The target was 3-hydroxyacyl-CoA dehydrogenase from Actinomycetota.

Target sequence: MLDLFAPPVRTIAPQRAKLYLVPSTFGEDLESDEMPIPTSASELPDLHAWTMKFAVSVVEIWAGRRQPAQLIRSCHRVIYMELLRKTGSQNEIGKIRSIHQSEPLDGICESTITVRYGKRLRAMVIRLEGVDGHWLCTALRLI

Starting minibinder: GYIYHFNATGIIVVKDEKENGGYDKEVLRKLIEFYRWRIKNSPKKYRKAYRRILNFYIKLLKKIP

Folding the sequences together gives this model.
């Protein structure tokens, strides 16, 4: 399944209005790839704690206060490259306000985290997939 | 909703706020638009779950005065 196209490639792929890649580069998705083995959520690190630590790292990276390389093993390659491009794109560290999580399928977690930037409230959308005994971010977007 | 916060020491601080304390109408409208898009652009196996997420945000929007 190709849900990785939520992070449009705003910089290089002219397939969407502003910058985002339409969902072709993830067509080989982790579910259909014979190398990565899906991992049940019950066999993975605590989802809530992991998600919050990841989200804190992301808002710090976006503010230029954390090196994106710290998340290189936590992100699908395309997500990591987008984090590199977005490093320092926010002028402050966003304040995390709330989290809503759901598991549409076993080992796949959708999280929506609201983040305050000054007077504005925005949302970080994260998709995590359990792969080879660890969580891997396969979608990340600030809306 | 609840607000979750990690500080530099890794301690989780959970605040209880009003149901809409971590949301406002603007962000909810964007989330609704995003999940409508996602339903249209996702394989069938995800669509039921994404519709439940969409409905959650629609209900939350109705609760904000």
């Amino acid at each position: 399944m190709l849900d990785l196209f939520a992070p449009p490639v705003r910089t290089i792929a002219p397939q969407r209005a502003k910058l985002y890649l339409v969902p072709s580069t993830f067509g080989e998705d982790l579910e259909s790839d014979e190398m990565p083995i899906p991992t049940s959520a019950s066999e993975l690190p605590d989802l809530h704690a992991w998600t919050m630590k990841f989200a804190v790292s992301v808002v710090e990276i976006w503010a230029g206060r954390r090196q994106p390389a710290q998340l290189i093993r936590s992100c699908h390659r395309v997500i990591y490259m987008e984090l590199l491009r977005k490093t320092g794109s926010q002028n402050e560290i966003g304040k995390i306000r709330s989290i809503h999580q759901s598991e549409p399928l076993d080992g796949i977690c959708e999280s929506t985290i609201t983040v305050r930037y000054g007077k504005r409230l925005r949302a970080m959308v994260i998709r995590l997939e359990g792969v080879d005994g660890h969580w891997l971010c396969t979608a990340l977007r600030l809306i | 909703g609840y607000i979750y916060h990690f500080n530099a020491t890794g301690i989780i601080v959970v605040k209880d706020e009003k149901e809409n304390g971590g949301y406002d109408k603007e962000v909810l409208r964007k989330l609704i638009e995003f999940y409508r898009w996602r339903i249209k652009n996702s394989p069938k196996k995800y669509r039921k779950a994404y519709r439940r997420i969409l409905n959650f945000y629609i209900k939350l929007l109705k609760k904000i005065p």

All structures and binding outcomes described here were predicted by computation, not measured.

## Trial 1: His5 to Asn and Val14 to Tyr

Binder His5 and Val14, on the first and second strands, made no lasting contact with the target. With both mutated, predicted binding strength was higher than for the starting design.

Asn5 still had no stable partner, but Tyr14 lay against target Arg97. The binder shifted, and its Glu19 formed salt bridges with target Arg97 and Arg116. These charge pairs may explain the gain, though neither mutation could be credited alone. The double mutant became the current lead.

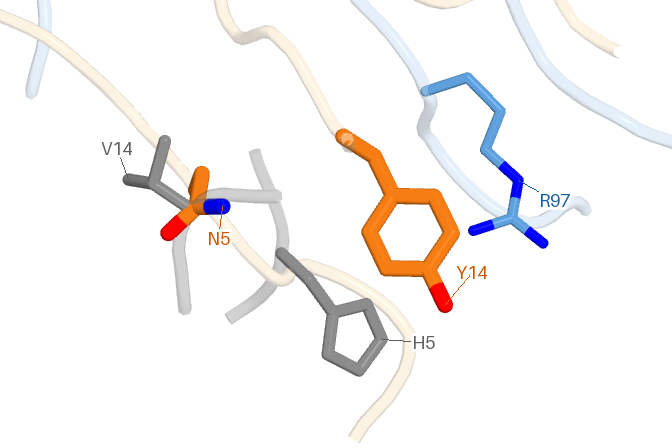
Val14 to Tyr, made with His5 to Asn, near target Arg97, with the old binder overlaid on the new pose (old side chain gray, new orange, target blue). Dashes in these pictures mark polar contacts in a single prediction; the description keeps to bonds found in a majority of the models.

## Trial 2: Gly22 to Lys

Binder Gly22, in a loop, hydrogen-bonded through its backbone to target Thr114. Modelled against the target, the lysine variant showed a loss in affinity.

Lys22 kept that bond and touched target Ser98, but the binder moved and its Glu19 lost both salt bridges. Glycine allows backbone angles that other residues resist, which this loop may have needed. Gly22 stayed.

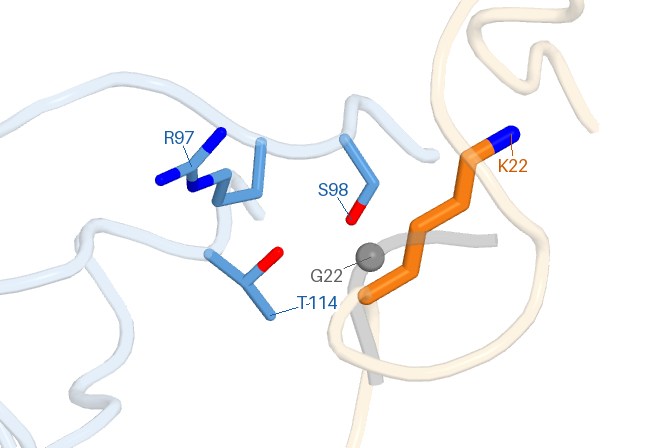
Gly22 to Lys, with target Arg97, Ser98 and Thr114.

## Trial 3: Arg38 to Lys

Arg38, on the binder's first helix, formed a salt bridge with target Glu110. In terms of predicted binding, lysine was an improvement over the current lead.

Lys38 kept the bridge in a shifted pose, although it sat near the like-charged target Arg127, and binder Tyr35 lost its hydrogen bond to target Glu110. These contacts did not explain the gain. The mutation was carried forward.

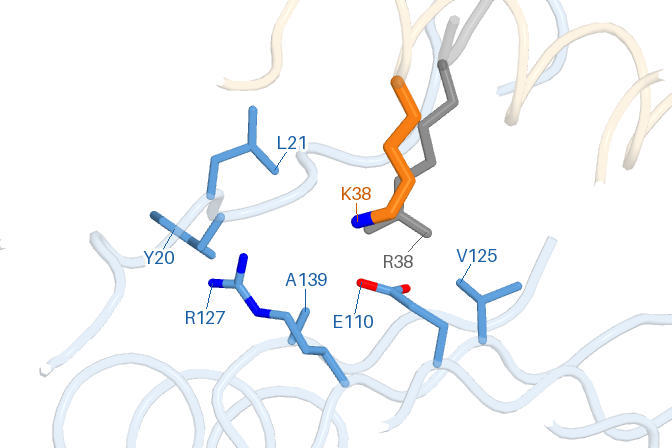
Arg38 to Lys, with target residues including Glu110, Val125 and Arg127.

## Trial 4: Lys15 to Tyr

Lys15, on the binder's second strand, only grazed target Arg97 and Ser98. Computed binding strength for the tyrosine variant was far lower than for the current lead.

The variant could not be placed reliably on the target, so its contacts were unknown, and it was dropped. A bulky ring may have fitted poorly where a flexible lysine could bend away.

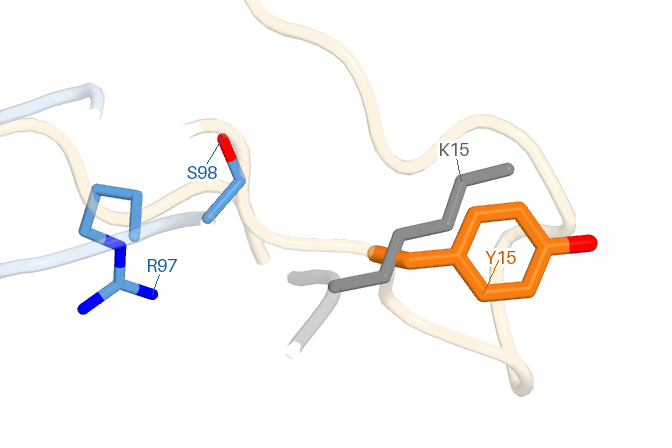
Lys15 to Tyr, overlaid on the earlier pose beside target Arg97 and Ser98.

## Trial 5: Asp24 to Pro and Tyr57 to Asn

In the binder, loop residue Asp24 rested on target Leu121, and Tyr57, on the second helix, met target Thr112. This pair of mutations brought a large loss in predicted affinity and was discarded.

No dependable binding arrangement emerged. Proline could have strained the loop, or the small asparagine could have left a gap, but their effects were not separated.

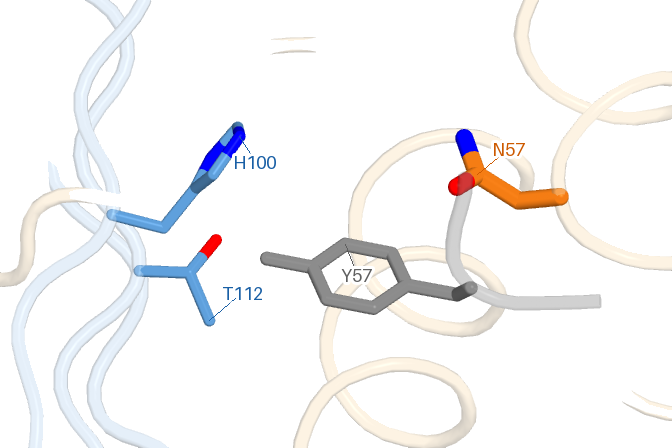
Tyr57 to Asn, overlaid on the earlier pose beside target His100 and Thr112.

## Trial 6: Tyr46 to Phe

Tyr46, on the binder's second helix, nestled against target Pro104, Leu105 and Ile108. For modelled binding, phenylalanine was a large step backward from the current lead.

The variant's position on the target was uncertain. Phenylalanine would ordinarily suit such a nonpolar patch, so the tyrosine hydroxyl may have had a role that the contacts did not reveal. Tyr46 was retained.

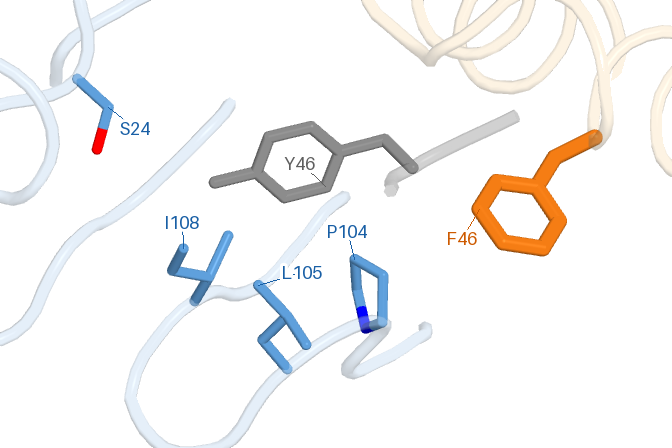
Tyr46 to Phe, overlaid on the earlier pose near target Pro104, Leu105 and Ile108.

## Trial 7: Asn41 to Tyr

Asn41, on the binder's first helix, had no consistent target partner. Binding strength with tyrosine was predicted to be far below that of the current lead.

No trustworthy complex was obtained, and the mutation was rejected. Contacts offered no explanation, though a residue that touches nothing may still lack room for a large ring.

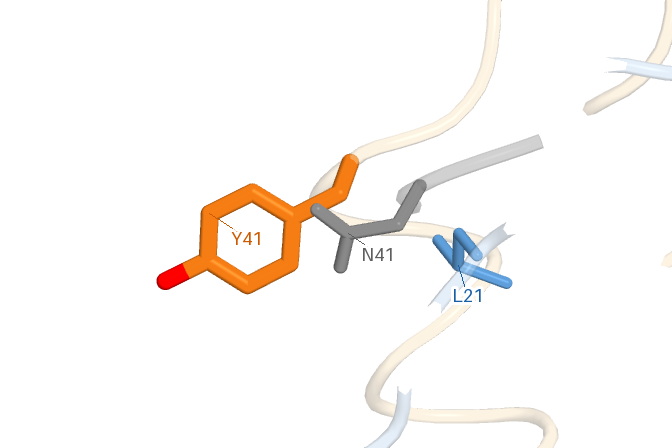
Asn41 to Tyr, overlaid on the earlier pose near target Leu21.

## Trial 8: Asp16 to Val

Binder loop residue Asp16 held target Arg97 through packing, a salt bridge and a hydrogen bond between their backbones. Assessed against the target, the valine variant showed a steep loss in computed affinity.

It had no reliable pose. Valine cannot pair with arginine's charge, and its branching restricts the backbone, so it plausibly loosened an anchor. Asp16 stayed.

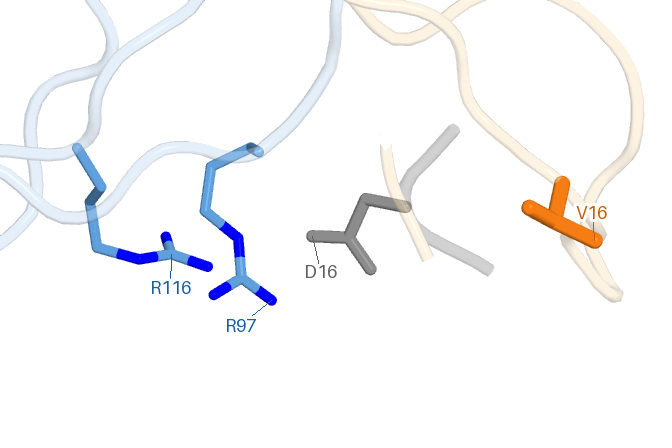
Asp16 to Val, overlaid on the earlier pose beside target Arg97 and Arg116.

## Trial 9: Ile53 to Thr

Ile53, on the binder's second helix, touched target Ser102. In terms of expected binding, threonine was an advance on the current lead.

Thr53 lay against target His100 instead. As the binder resettled, its Ile11, Ile12 and Phe34 reached target His100, His48 and Phe5, respectively, while its Val13 left target His48 and Ile99. A smaller, more polar side chain may have suited this polar stretch and allowed the adjustment. Thr53 joined the current lead.

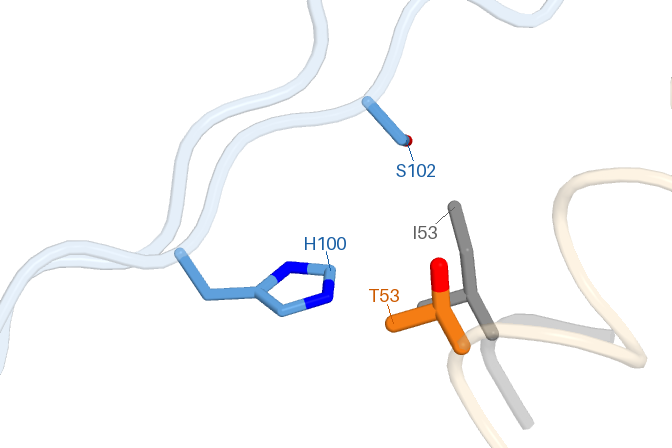
Ile53 to Thr, with target His100 and Ser102.

## Trial 10: Tyr57 to Phe

Binder Tyr57 now hydrogen-bonded to target Thr112. Predicted binding strength for the phenylalanine variant was about level with the current lead, which was kept.

Phe57 still leaned on that threonine, although binder Phe34 and Trp37 lost contact with target Phe5, and Trp37 also with target Ala6. The hydrogen bond appeared dispensable as long as a ring filled the space.

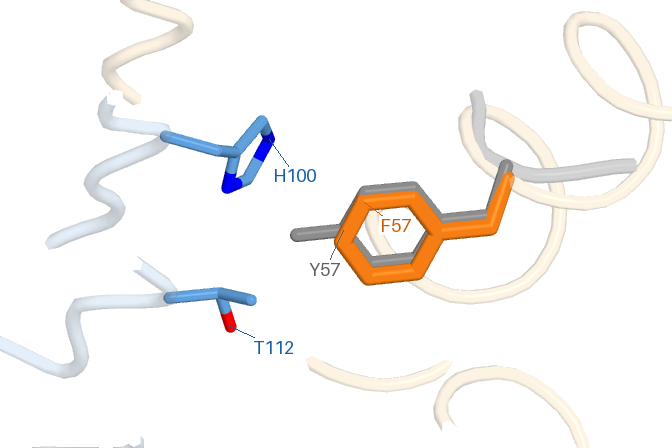
Tyr57 to Phe, with target His100 and Thr112.

## Trial 11: Tyr14 to Gln

Binder Tyr14 by now lay across target His48, Ser98 and Ile99. Modelled against the target, the glutamine variant showed essentially no change in affinity.

Gln14 found no steady partner, and in the altered pose binder Ile11 and Ile12 slipped off target His100 and His48. The ring's packing therefore seemed optional. The current lead was unchanged.

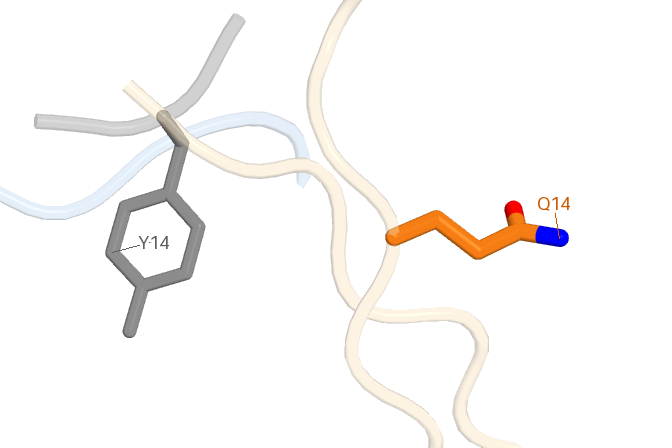
Tyr14 to Gln, with the old binder overlaid on the new pose and no target residue near enough to draw.

## Trial 12: Asp24 to Leu and Phe56 to Tyr

Binder Asp24 touched target Leu121, while Phe56, on the second helix, rested against target His100. For predicted binding, the pair was a major step back from the current lead and was not kept.

The complex could not be modelled with confidence. Both variants lacking Asp24 had fared badly, suggesting that the loop favored aspartate, but each carried another mutation that could have been responsible.

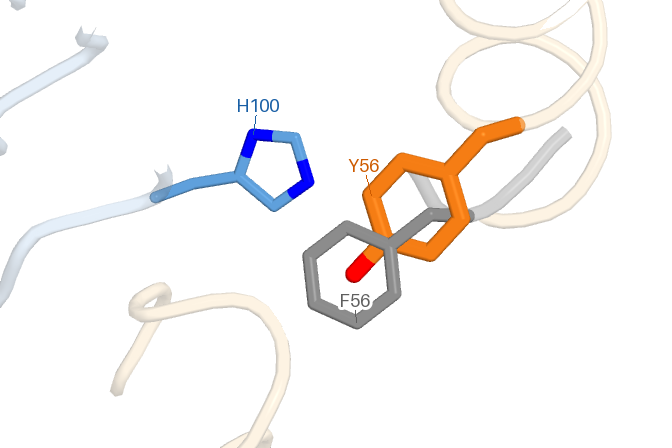
Phe56 to Tyr, with target His100.

## Trial 13: Tyr14 to Val and Lys38 to Arg

These mutations restored two starting residues in the binder. Tyr14 had covered target His48, Ser98 and Ile99, and Lys38 had paired with target Glu110. Computed binding strength was lower than for the current lead, which stayed in place.

Val14 touched only target Ser98, and Arg38 kept the salt bridge while lying near target Arg127. Binder Ser42, Pro43 and Tyr46 all parted from target Pro7. The loss agreed with the earlier preference for Lys38, although valine may have contributed.

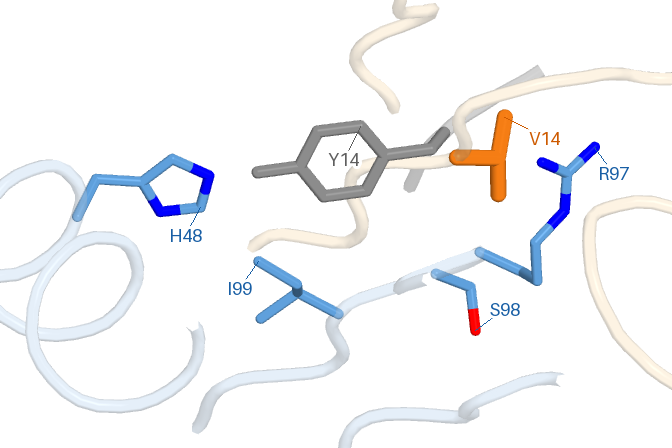
Tyr14 to Val, with target His48, Arg97, Ser98 and Ile99.

## Trial 14: Tyr14 to Glu

An acid replaced the binder ring that lay on target His48, Ser98 and Ile99. The variant showed about the same predicted affinity as the current lead.

In a shifted pose, Glu14 touched target Lys95 and formed salt bridges with target Arg97 and Arg116, while binder Ile11 and Ile12 lost their histidine contacts. Charge pairing may have offset lost packing, but glutamine had done as well without it, so the position was probably just tolerant. Tyr14 stayed.

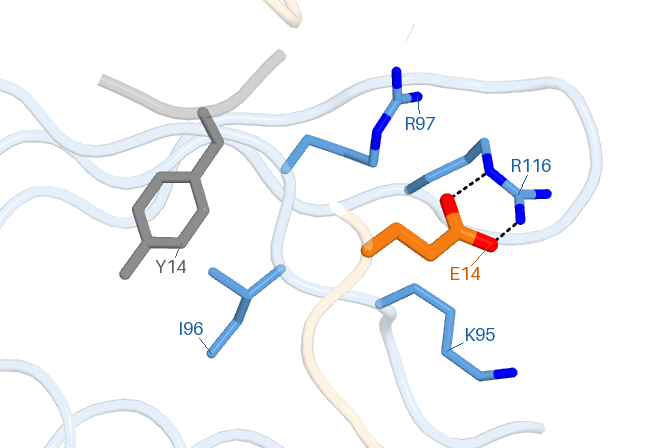
Tyr14 to Glu near target Lys95, Arg97 and Arg116, with the old binder overlaid on the new pose.

## Trial 15: Tyr23 to Lys

Binder loop residue Tyr23 sat against target Ser98 and Thr114. In terms of modelled binding, lysine was a large setback from the current lead and was rejected.

Lys23 merely brushed target Lys119 and Leu121. The binder moved, its Asp24 gaining a salt bridge to target Arg116 while its Ile11, Ile12 and Tyr14 lost packing. A flexible cation was probably a poor substitute for a flat ring on this positively charged surface.

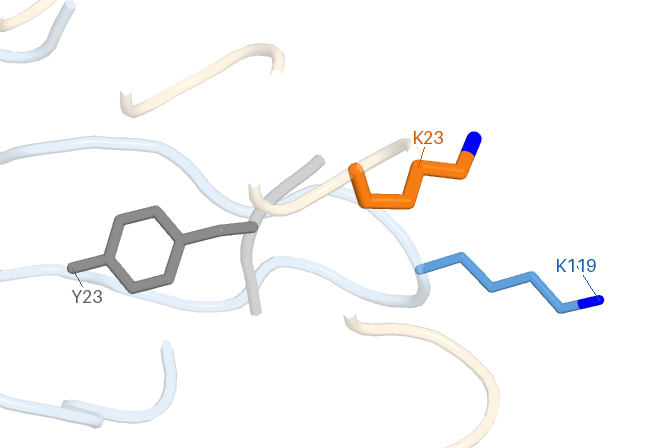
Tyr23 to Lys near target Lys119, with the old binder overlaid on the new pose.

## Trial 16: Tyr14 to Val and Thr53 to Ile

Binder Tyr14 contacted target His48, Ser98 and Ile99, and binder Thr53 contacted target His100. With both returned to their starting residues, predicted binding strength was far lower than for the current lead.

Val14 reached only target Ser98, while Ile53 touched target His100 and Ser102. The binder shifted so that its Lys15 engaged target Arg97, but its Phe34 and Trp37 left target Phe5. This fitted the idea that Thr53 helped seat the binder, though valine's share was unknown. Neither mutation was kept.

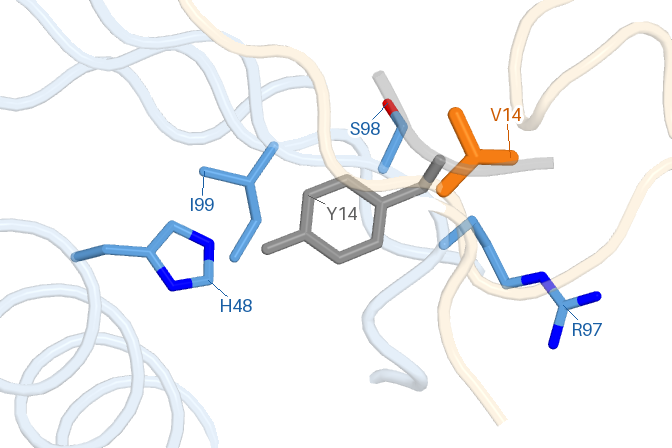
Tyr14 to Val, shown beside target His48, Arg97, Ser98 and Ile99.

## The resulting design

The best design overall came from trial 9 and carried His5 to Asn, Val14 to Tyr, Arg38 to Lys and Ile53 to Thr. It was predicted to bind far better than the starting design, with a confidently modelled interface.

Final sequence: GYIYNFNATGIIVYKDEKENGGYDKEVLRKLIEFYRWKIKNSPKKYRKAYRRTLNFYIKLLKKIP

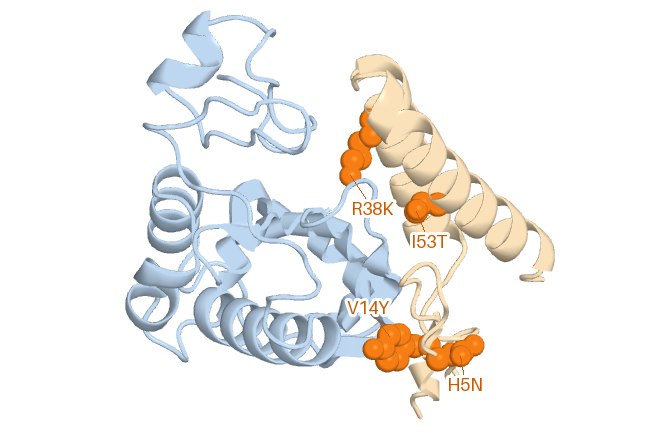
The final complex, with the target pale blue, the binder pale orange and side chains that differ from the start as orange spheres.

The predictions favored a binder that matched the target's charges: acidic Asp16 and Glu19 facing the target's Arg97 and Arg116 patch, and lysine rather than arginine at position 38 facing target Glu110. They also favored binder Gly22 and Tyr23 beside target Thr114, Tyr46 on the nonpolar patch around target Pro104, and a small, polar Thr53 beside target His100. Binder Val27, Leu31, Phe34 and Trp37 supplied hydrophobic packing but were never varied.

Binder position 57 accepted tyrosine or phenylalanine, and position 14 accepted tyrosine, glutamine or glutamate. The predictions argued against tyrosine at positions 15 and 41, lysine at 22 and 23, valine at 16, and removing the hydroxyl of Tyr46. Less certainly, they also argued against replacing Asp24.